Q: The target is an S-layer homology domain-containing protein from Paenibacillaceae.

Target sequence: MTMKRKLSTIAMGTLLTISLTGQAYAAPSTFTDLDKTAVKAQIMSLQEQGIVKGVSASKFLPDQVLTAAEGIQLITNTFHLSLAAISFNKAPTASGVFDHVKDDAWFAEAFINAHFNGVEIPKDIDPLKPLTREEFTIFFMQAMEKSGQLPLIKIAPPDIKDGEQIAEGNLGLIQRSLIMNINKLDKDGNFNPQEHITRAETASLIYTALEYLKANPHPAE

Starting minibinder sequence: SKDDDKEFQKDLEEAAEVFVDLLEDFLDAVEEVAEKNPKLKEKLISFQAELFVEMQDAIQKAANKGKVNPDDLVEELEELAEKYADKLEEIRKQ

Here is the predicted structure of the unmutated complex.
Amino acid sequence: MTMKRKLSTIAMGTLLTISLTGQAYAAPSTFTDLDKTAVKAQIMSLQEQGIVKGVSASKFLPDQVLTAAEGIQLITNTFHLSLAAISFNKAPTASGVFDHVKDDAWFAEAFINAHFNGVEIPKDIDPLKPLTREEFTIFFMQAMEKSGQLPLIKIAPPDIKDGEQIAEGNLGLIQRSLIMNINKLDKDGNFNPQEHITRAETASLIYTALEYLKANPHPAE
Amino acid sequence: SKDDDKEFQKDLEEAAEVFVDLLEDFLDAVEEVAEKNPKLKEKLISFQAELFVEMQDAIQKAANKGKVNPDDLVEELEELAEKYADKLEEIRKQ
């Protein structure tokens, strides 16, 4: 019986497709862990577009907190950040830019691409740490702004009850994200900047941002 | 020929199944500790996220090489899970 192989977790009839490679698969994926997720349709739409991927063929892990490594990779993919338009005397390396990003890490190229396209990632960032809502929002909005996709908005920003918890330099971009419906205040008027963002919340944020940009194209000039 | 690498993809799929199962078992252990020690919640969230990324990194490196010994990759994932189980016990003692 093949179940005597030393895989320790055999006995599951789970359908698997390798999604960690970044490869696109033509076969349909059905995640078994999205039935309780309010944003299932948004996640499936982003997967169909190739923007987000499951952890396996059958699991998305919607409640898993998003790490800096995952967050920067998603942002780089969403906005197609690359080095193609930038001239260098010597090809940059992740270890030359960041204190804690190894050159052979799967996310290393995404960090380089985001950095040189104006995403203000701390030099000493720990790529393995969970991101807060504030951190992800700022990186995402910076990428949108620097890629020339952030529209001008002349609407007064909403009042944020916990705004004192937001770093002074971050308030403007967070207010812009609220006006664009990329983020929402909770029913008490809080942004919750220090809460960790999940994979499902991140997918919903990306989906909403892309829908806003389609409905509000940047004026030709 | 170069697009027909079904055995390699099957081996990676087996490793991804092990990864998900190990991570789910670890999450259950973390939740149990967090329920008994609410003050550790933040530390436990960061700790679990660290294991997740290290396991992703192991699988992605095998995928980038285009070949894998599935028993060796699974053993690496199991060793990571064991390492973090030991660290979880240290956190519990706080």

All structures and binding effects discussed here are computed predictions, not measurements.

Does p.Ala16Lys with p.Glu17Arg render the binder less effective at binding the target?

A: No, it is predicted to be more effective, and this variant becomes the parent sequence. In the binder's first helix, Ala16 only grazes target Leu16, whereas the longer lysine rests against target Ser56. Arg17 has no lasting contact. The binder repositions, its Glu13 hydrogen-bonding to the backbone of target Ala57 and its Glu50 pairing with target Lys129, so the benefit may be partly indirect.

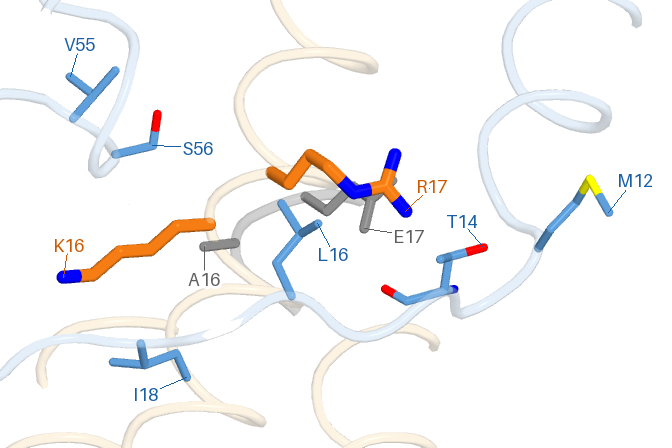
Binder mutations p.Ala16Lys and p.Glu17Arg near target Leu16 and Ser56, with old side chains gray, new ones orange and target residues blue. Dashes in these pictures mark polar contacts in a single prediction; a bond that most other predictions lack is treated as absent in the text.

Q: Can you tell me whether p.Glu13Val with p.Gln56Leu improves or worsens binding?

A: It worsens predicted binding greatly, leaving no reliable placement for the binder. Valine cannot make Glu13's hydrogen bond to target Ala57, and leucine removes the second-helix amide that lies against target Trp106. Either loss could matter.

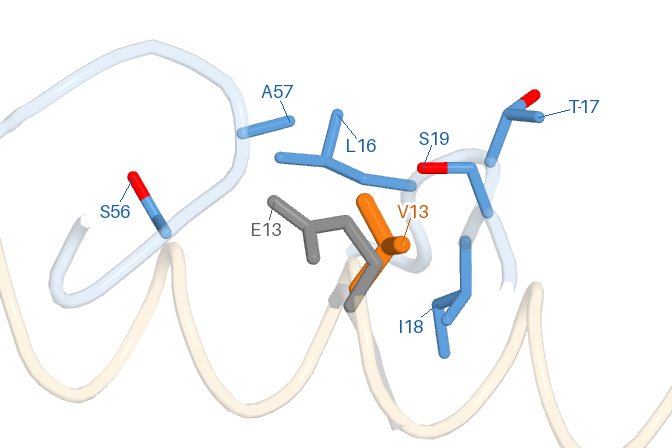
p.Glu13Val near target Ser56 and Ala57, with the variant laid onto the parent's pose.

Q: Tell me plainly whether p.Glu42Ala with p.Glu82Leu helps or harms binding.

A: It harms predicted binding severely, and no dependable complex emerges. Alanine cannot reproduce Glu42's hydrogen bond to target His196. That is the likelier cause, since Glu82, in the third helix, has no stable target contact.

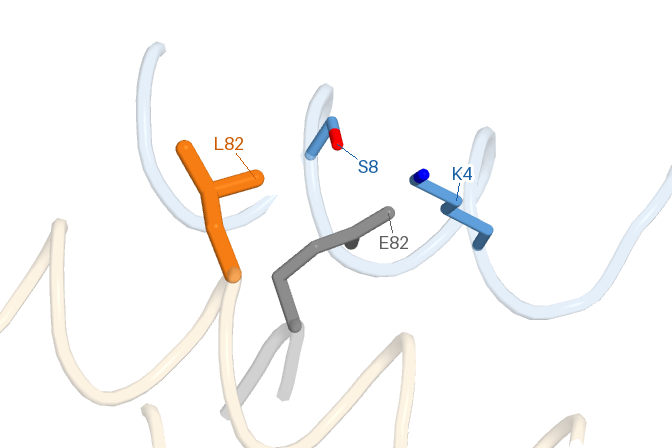
p.Glu82Leu with target Lys4 and Ser8.

Q: Would you keep the p.Leu27Met and p.Ile91Val variant or drop it?

A: Keep it as the parent sequence; predicted binding improves. Unlike Leu27, the flexible methionine just reaches target Gln64. Position 91 has no steady contact either way, and binder Glu50 loses its salt bridge to target Lys129. These contacts hardly explain the gain.

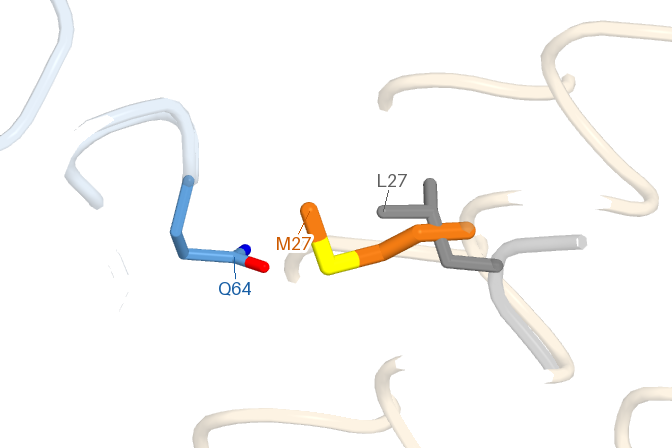
p.Leu27Met beside target Gln64.

Q: Does p.Phe19Tyr with p.Ile45Lys make the binder less effective?

A: Yes, far less effective in the prediction. Binder residue 19 trades packing against target Val55 for a hydrogen bond to its backbone. Ile45 nestles against target Val65, Pro130 and His196, but in the shifted pose lysine only skims Gln64 and Val65. A charge probably suits that largely nonpolar patch poorly.

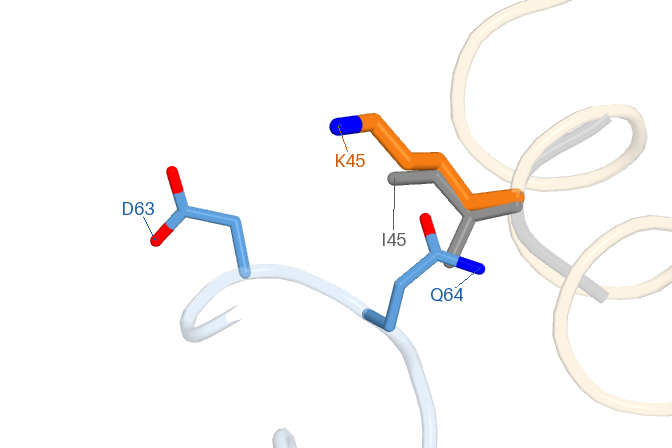
p.Ile45Lys near target Asp63 and Gln64, with the old binder laid onto the new pose.

Q: Does p.Ile45Ala with p.Lys61Leu improve or worsen binding?

A: It worsens predicted binding. Alanine keeps target His196 but appears too short for Val65 and Pro130, while leucine gives up Lys61's salt bridge to target Asp104. The binder resettles, with its Leu23 meeting target Leu61 and its Asp57 hydrogen-bonding to target Trp106, apparently without enough compensation.

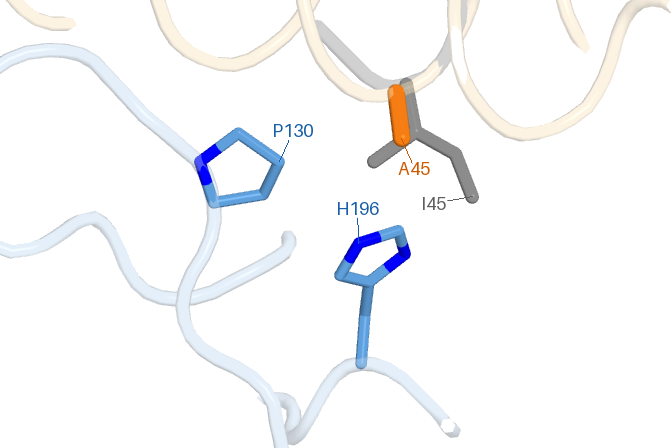
p.Ile45Ala near target Pro130 and His196, with the old binder laid onto the new pose.

Q: Plainly, do p.Glu13Gln, p.Lys16Glu, p.Glu50Asn and p.Asp57Thr together help or harm?

A: Neither, really; predicted binding is about the same, so the parent sequence stays. Gln13 lets go of target Ala57, while Glu16 still lies against target Ser56. Asn50 retains target Leu128 and removes a negative charge near target Asp126, and Thr57 adds a hydrogen bond to target Trp106. Gains and losses may cancel.

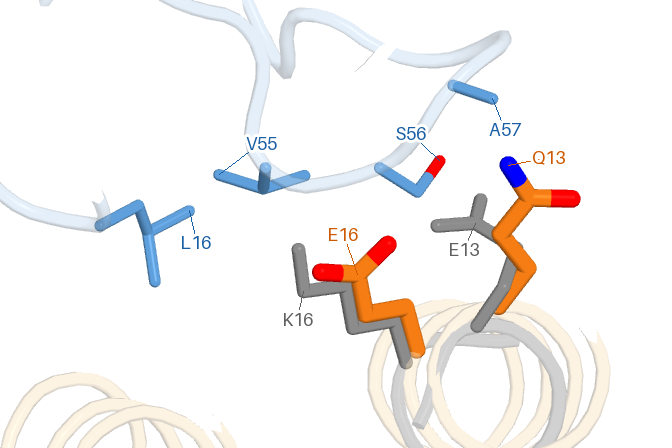
p.Lys16Glu and p.Glu13Gln near target Ser56 and Ala57.

Q: Would you keep or drop p.Arg17Glu with p.Asp57Glu?

A: Keep it; computed binding improves, making this the parent sequence. Where arginine has no steady partner, the restored Glu17 hydrogen-bonds to target Ser56 and Ser58, whose hydroxyls suit a carboxylate. Glu57 rests against target Trp106, as aspartate does. The new bonds are a plausible cause, though the pose also moves.

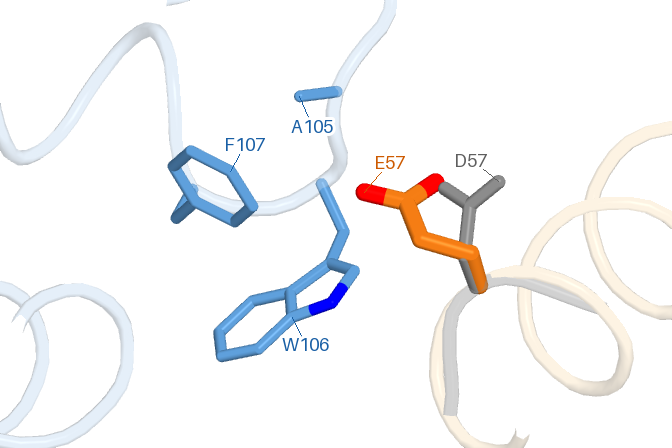
p.Asp57Glu beside target Trp106, with the old binder laid onto the new pose.

Q: Do p.Leu23Lys and p.Glu42Asp leave the binder less effective?

A: Yes, drastically so in the prediction, which finds no trustworthy pose. Lysine puts a charge where Leu23 lies against target Gln64, and aspartate may be too short for Glu42's hydrogen bond to target His196. Their effects cannot be separated.

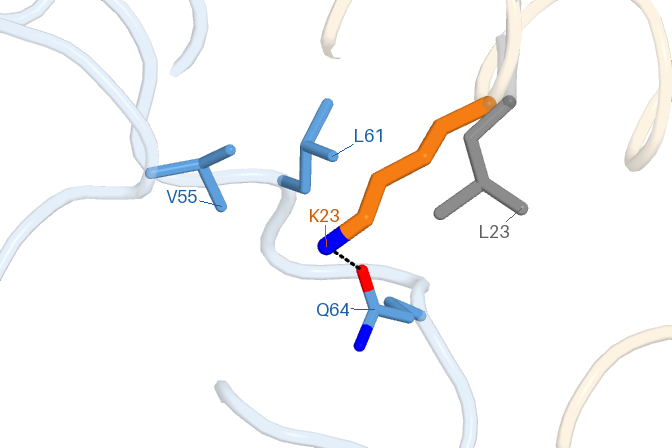
p.Leu23Lys near target Val55, Leu61 and Gln64.

Q: Can you tell me whether p.Lys16Met with p.Asp71Asn makes binding better or worse?

A: Much worse, as modelled. Methionine keeps lysine's contact with target Ser56, and third-helix position 71 has no lasting contact before or after. The binder shifts and its Glu13 leaves target Ala57, but the earlier neutral variant loses that contact too, so the size of the drop is unexplained.

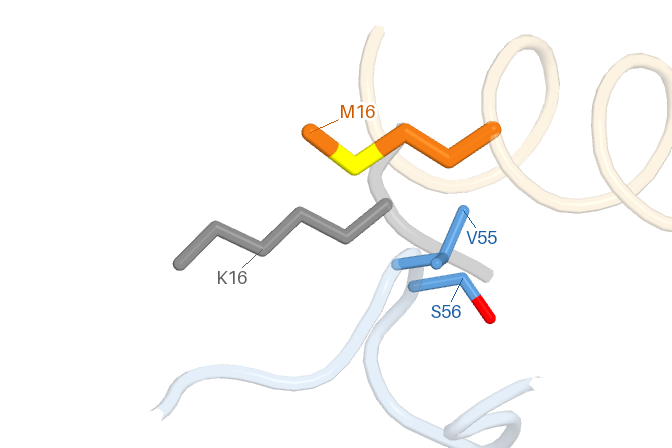
p.Lys16Met beside target Val55 and Ser56.

Q: Tell me whether combining p.Lys6Leu, p.Lys16Ala, p.Phe19Ile and p.Glu24Asn helps or harms.

A: It harms predicted binding badly. Position 6 stays off the interface, and Ala16 still meets target Ser56. However, Ile19 only brushes target Val55, which the phenylalanine ring lies against. Asn24 forfeits Glu24's salt bridge to target Lys59 and most of its contact with target Leu61. Those losses probably outweigh removing a like charge near target Asp33.

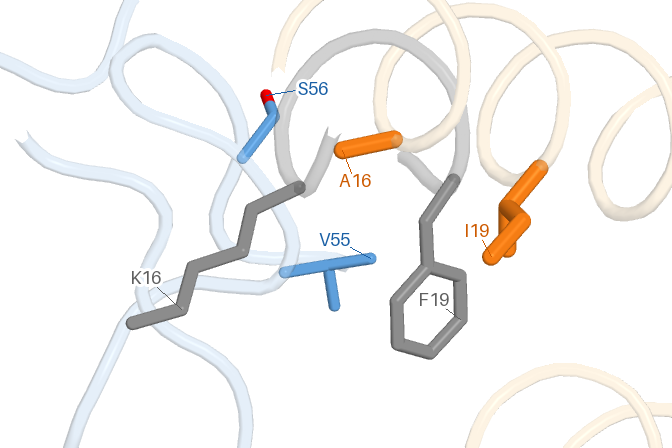
p.Lys16Ala and p.Phe19Ile near target Val55 and Ser56.

Q: Would you keep a variant with p.Phe19Thr, p.Glu42His, p.Glu50Ile and p.Glu78Asp?

A: Drop it; predicted binding suffers. The small Thr19 scarcely reaches target Val55, and His42 touches target His196 without glutamate's hydrogen bond. Ile50 preserves contact with target Leu128, while Asp78 gains only glancing contact with target Leu7, Ser8 and Ala11. The changes at 19 and 42 are the likeliest causes.

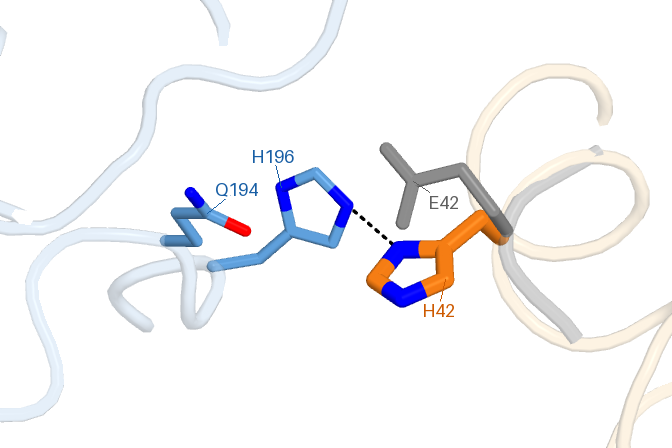
p.Glu42His near target Gln194 and His196, with the old binder laid onto the new pose.

Q: Does p.Lys10Met with p.Phe52Val render the binder less effective?

A: Yes, it is expected to be far less effective. Position 10 has no steady contact either way, but Phe52, in the second helix, spans target Val55, Gln64, Glu70 and Arg199. Valine retains only Gln64. The pose moves and binder Glu42 loses its hydrogen bond to target His196, suggesting that the ring helps seat the whole binder.

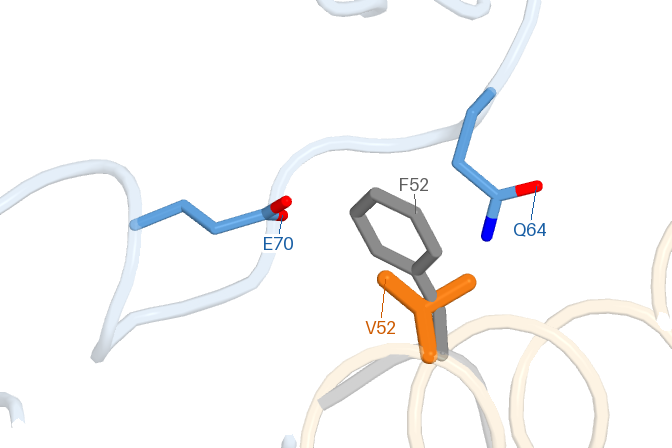
p.Phe52Val near target Gln64 and Glu70, with the old binder laid onto the new pose.

Q: Is binding improved or worsened by p.Glu17Lys with p.Phe52Met?

A: Worsened, by prediction. Lys17 loses glutamate's hydrogen bonds to target Ser56 and Ser58. Met52 reaches target Leu61 and Gln64 but gives up Val55, Glu70 and Arg199. A flexible chain seems an incomplete substitute for the broad ring, though either mutation could contribute.

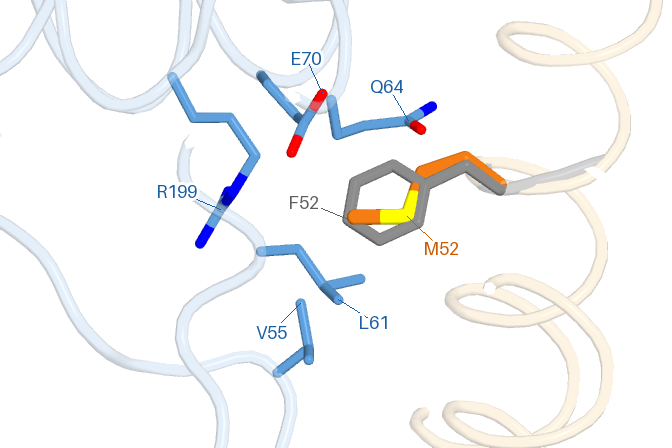
p.Phe52Met among target Val55, Leu61, Gln64, Glu70 and Arg199, with the old binder laid onto the new pose.

Q: Tell me plainly whether p.Ile45Val, p.Ala49Gly, p.Glu50Gln and p.Glu54Lys help or harm together.

A: They help predicted binding, and this becomes the parent sequence. Val45 preserves isoleucine's contacts with target Val65, Pro130 and His196. Gly49 trades alanine's contact with target Pro130 for light touches on Gln64, Val65, Thr67 and Leu128. Gln50 stays against target Leu128, which Lys54 now grazes, and binder Asp25 gains target Leu7. Smaller side chains and less negative charge may let the second helix settle better, but no mutation can take sole credit.

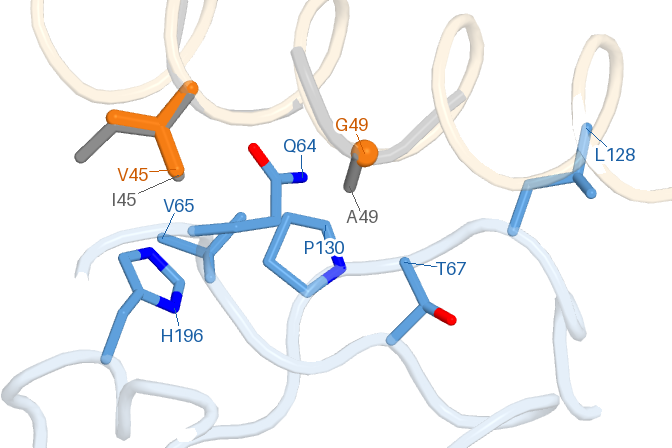
p.Ile45Val and p.Ala49Gly near target Val65, Thr67, Pro130 and His196, with the old binder laid onto the new pose.

Q: Would you keep or drop p.Asp25Met with p.Val53Phe?

A: Drop it; predicted binding falls sharply. Met25 keeps target Leu7 and Ile10 but exchanges Lys6 for Ala11. Val53 fits against target Thr67 and Leu128, whereas phenylalanine leaves Thr67 and reaches Ala69 and Phe107. Its bulk may displace the helix, since binder Gln48 loses target Gln64 and binder Gln56 loses target Trp106.

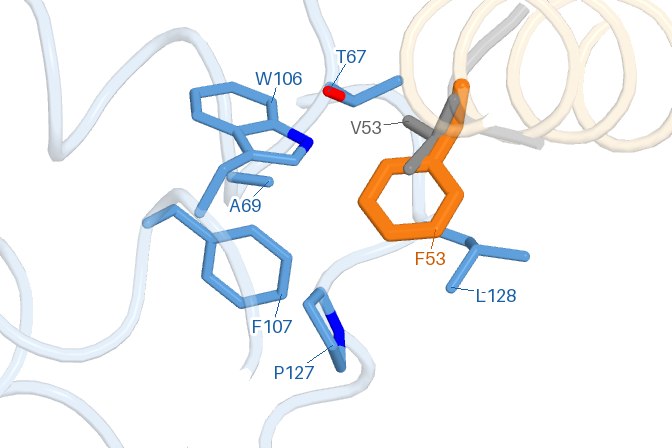
p.Val53Phe among target Thr67, Ala69, Phe107 and Leu128.

Q: Do p.Glu13Asp, p.Val53Thr, p.Glu57Lys and p.Ala81Gly make the binder less effective?

A: Yes, far less in the prediction, with no credible docked arrangement. Asp13 may fall short of target Ala57, and Thr53 brings a hydroxyl to a nonpolar contact with target Leu128. Lys57 reverses a charge near target Trp106, while Gly81, replacing an alanine that skims target Leu7, could loosen the third helix. Any of these might contribute.

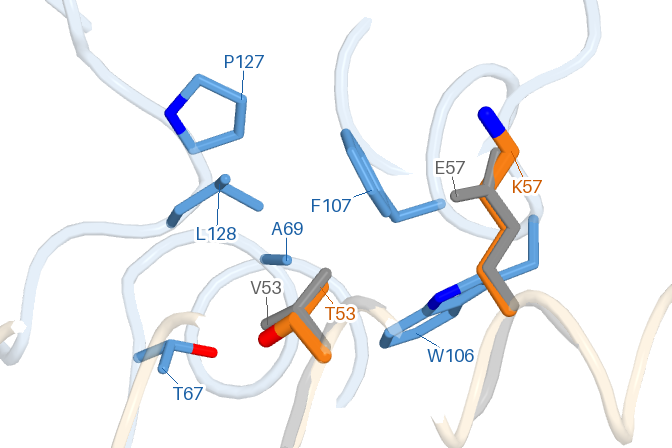
p.Val53Thr and p.Glu57Lys near target Thr67, Trp106 and Leu128, with the variant laid onto the parent's pose.

Q: Which design is best overall?

A: The current parent sequence, which carries p.Ala16Lys, p.Leu27Met, p.Ile45Val, p.Ala49Gly, p.Glu50Gln, p.Glu54Lys, p.Asp57Glu and p.Ile91Val. It is predicted to bind far better than the start, with a confidently modelled interface.

Its sequence is: SKDDDKEFQKDLEEAKEVFVDLLEDFMDAVEEVAEKNPKLKEKLVSFQGQLFVKMQEAIQKAANKGKVNPDDLVEELEELAEKYADKLEEVRKQ

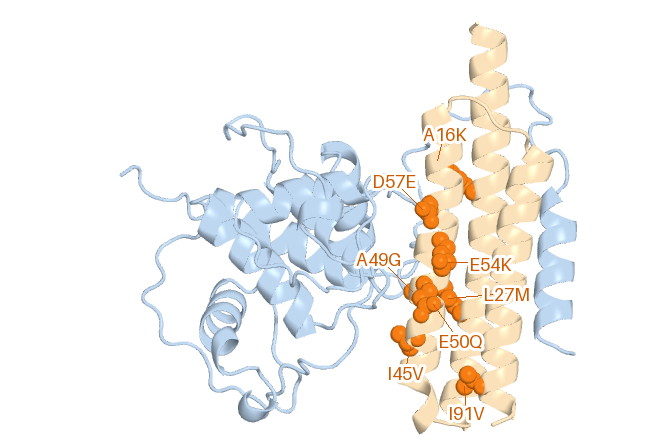
The final complex, with the target pale blue, the binder pale orange and side chains that differ from the start as orange spheres.

Q: What does this target want from a binder?

A: Most mutations come in groups, so individual preferences are inferences. On the binder's first helix, the predictions favor Phe19 against target Val55, Glu17 bonding to target Ser56 and Ser58, and Glu24 pairing with target Lys59. Glu13 usefully meets target Ala57, although one variant does without that contact. Leu23 and Met27 lie against target Gln64.

On the second helix, they favor Glu42 reaching target His196, a branched nonpolar residue at 45 against target Val65 and Pro130, and a tiny one at 49. They also favor the broad Phe52 across target Val55, Gln64 and Glu70, a compact Val53 against target Thr67 and Leu128, and polar Gln48 and Gln56 meeting target Gln64 and Trp106, respectively.

The predictions discourage replacing either of those phenylalanines, shortening or neutralizing Glu42, putting lysine at 23 or 45, trimming 45 to alanine, or making 53 bulky or polar.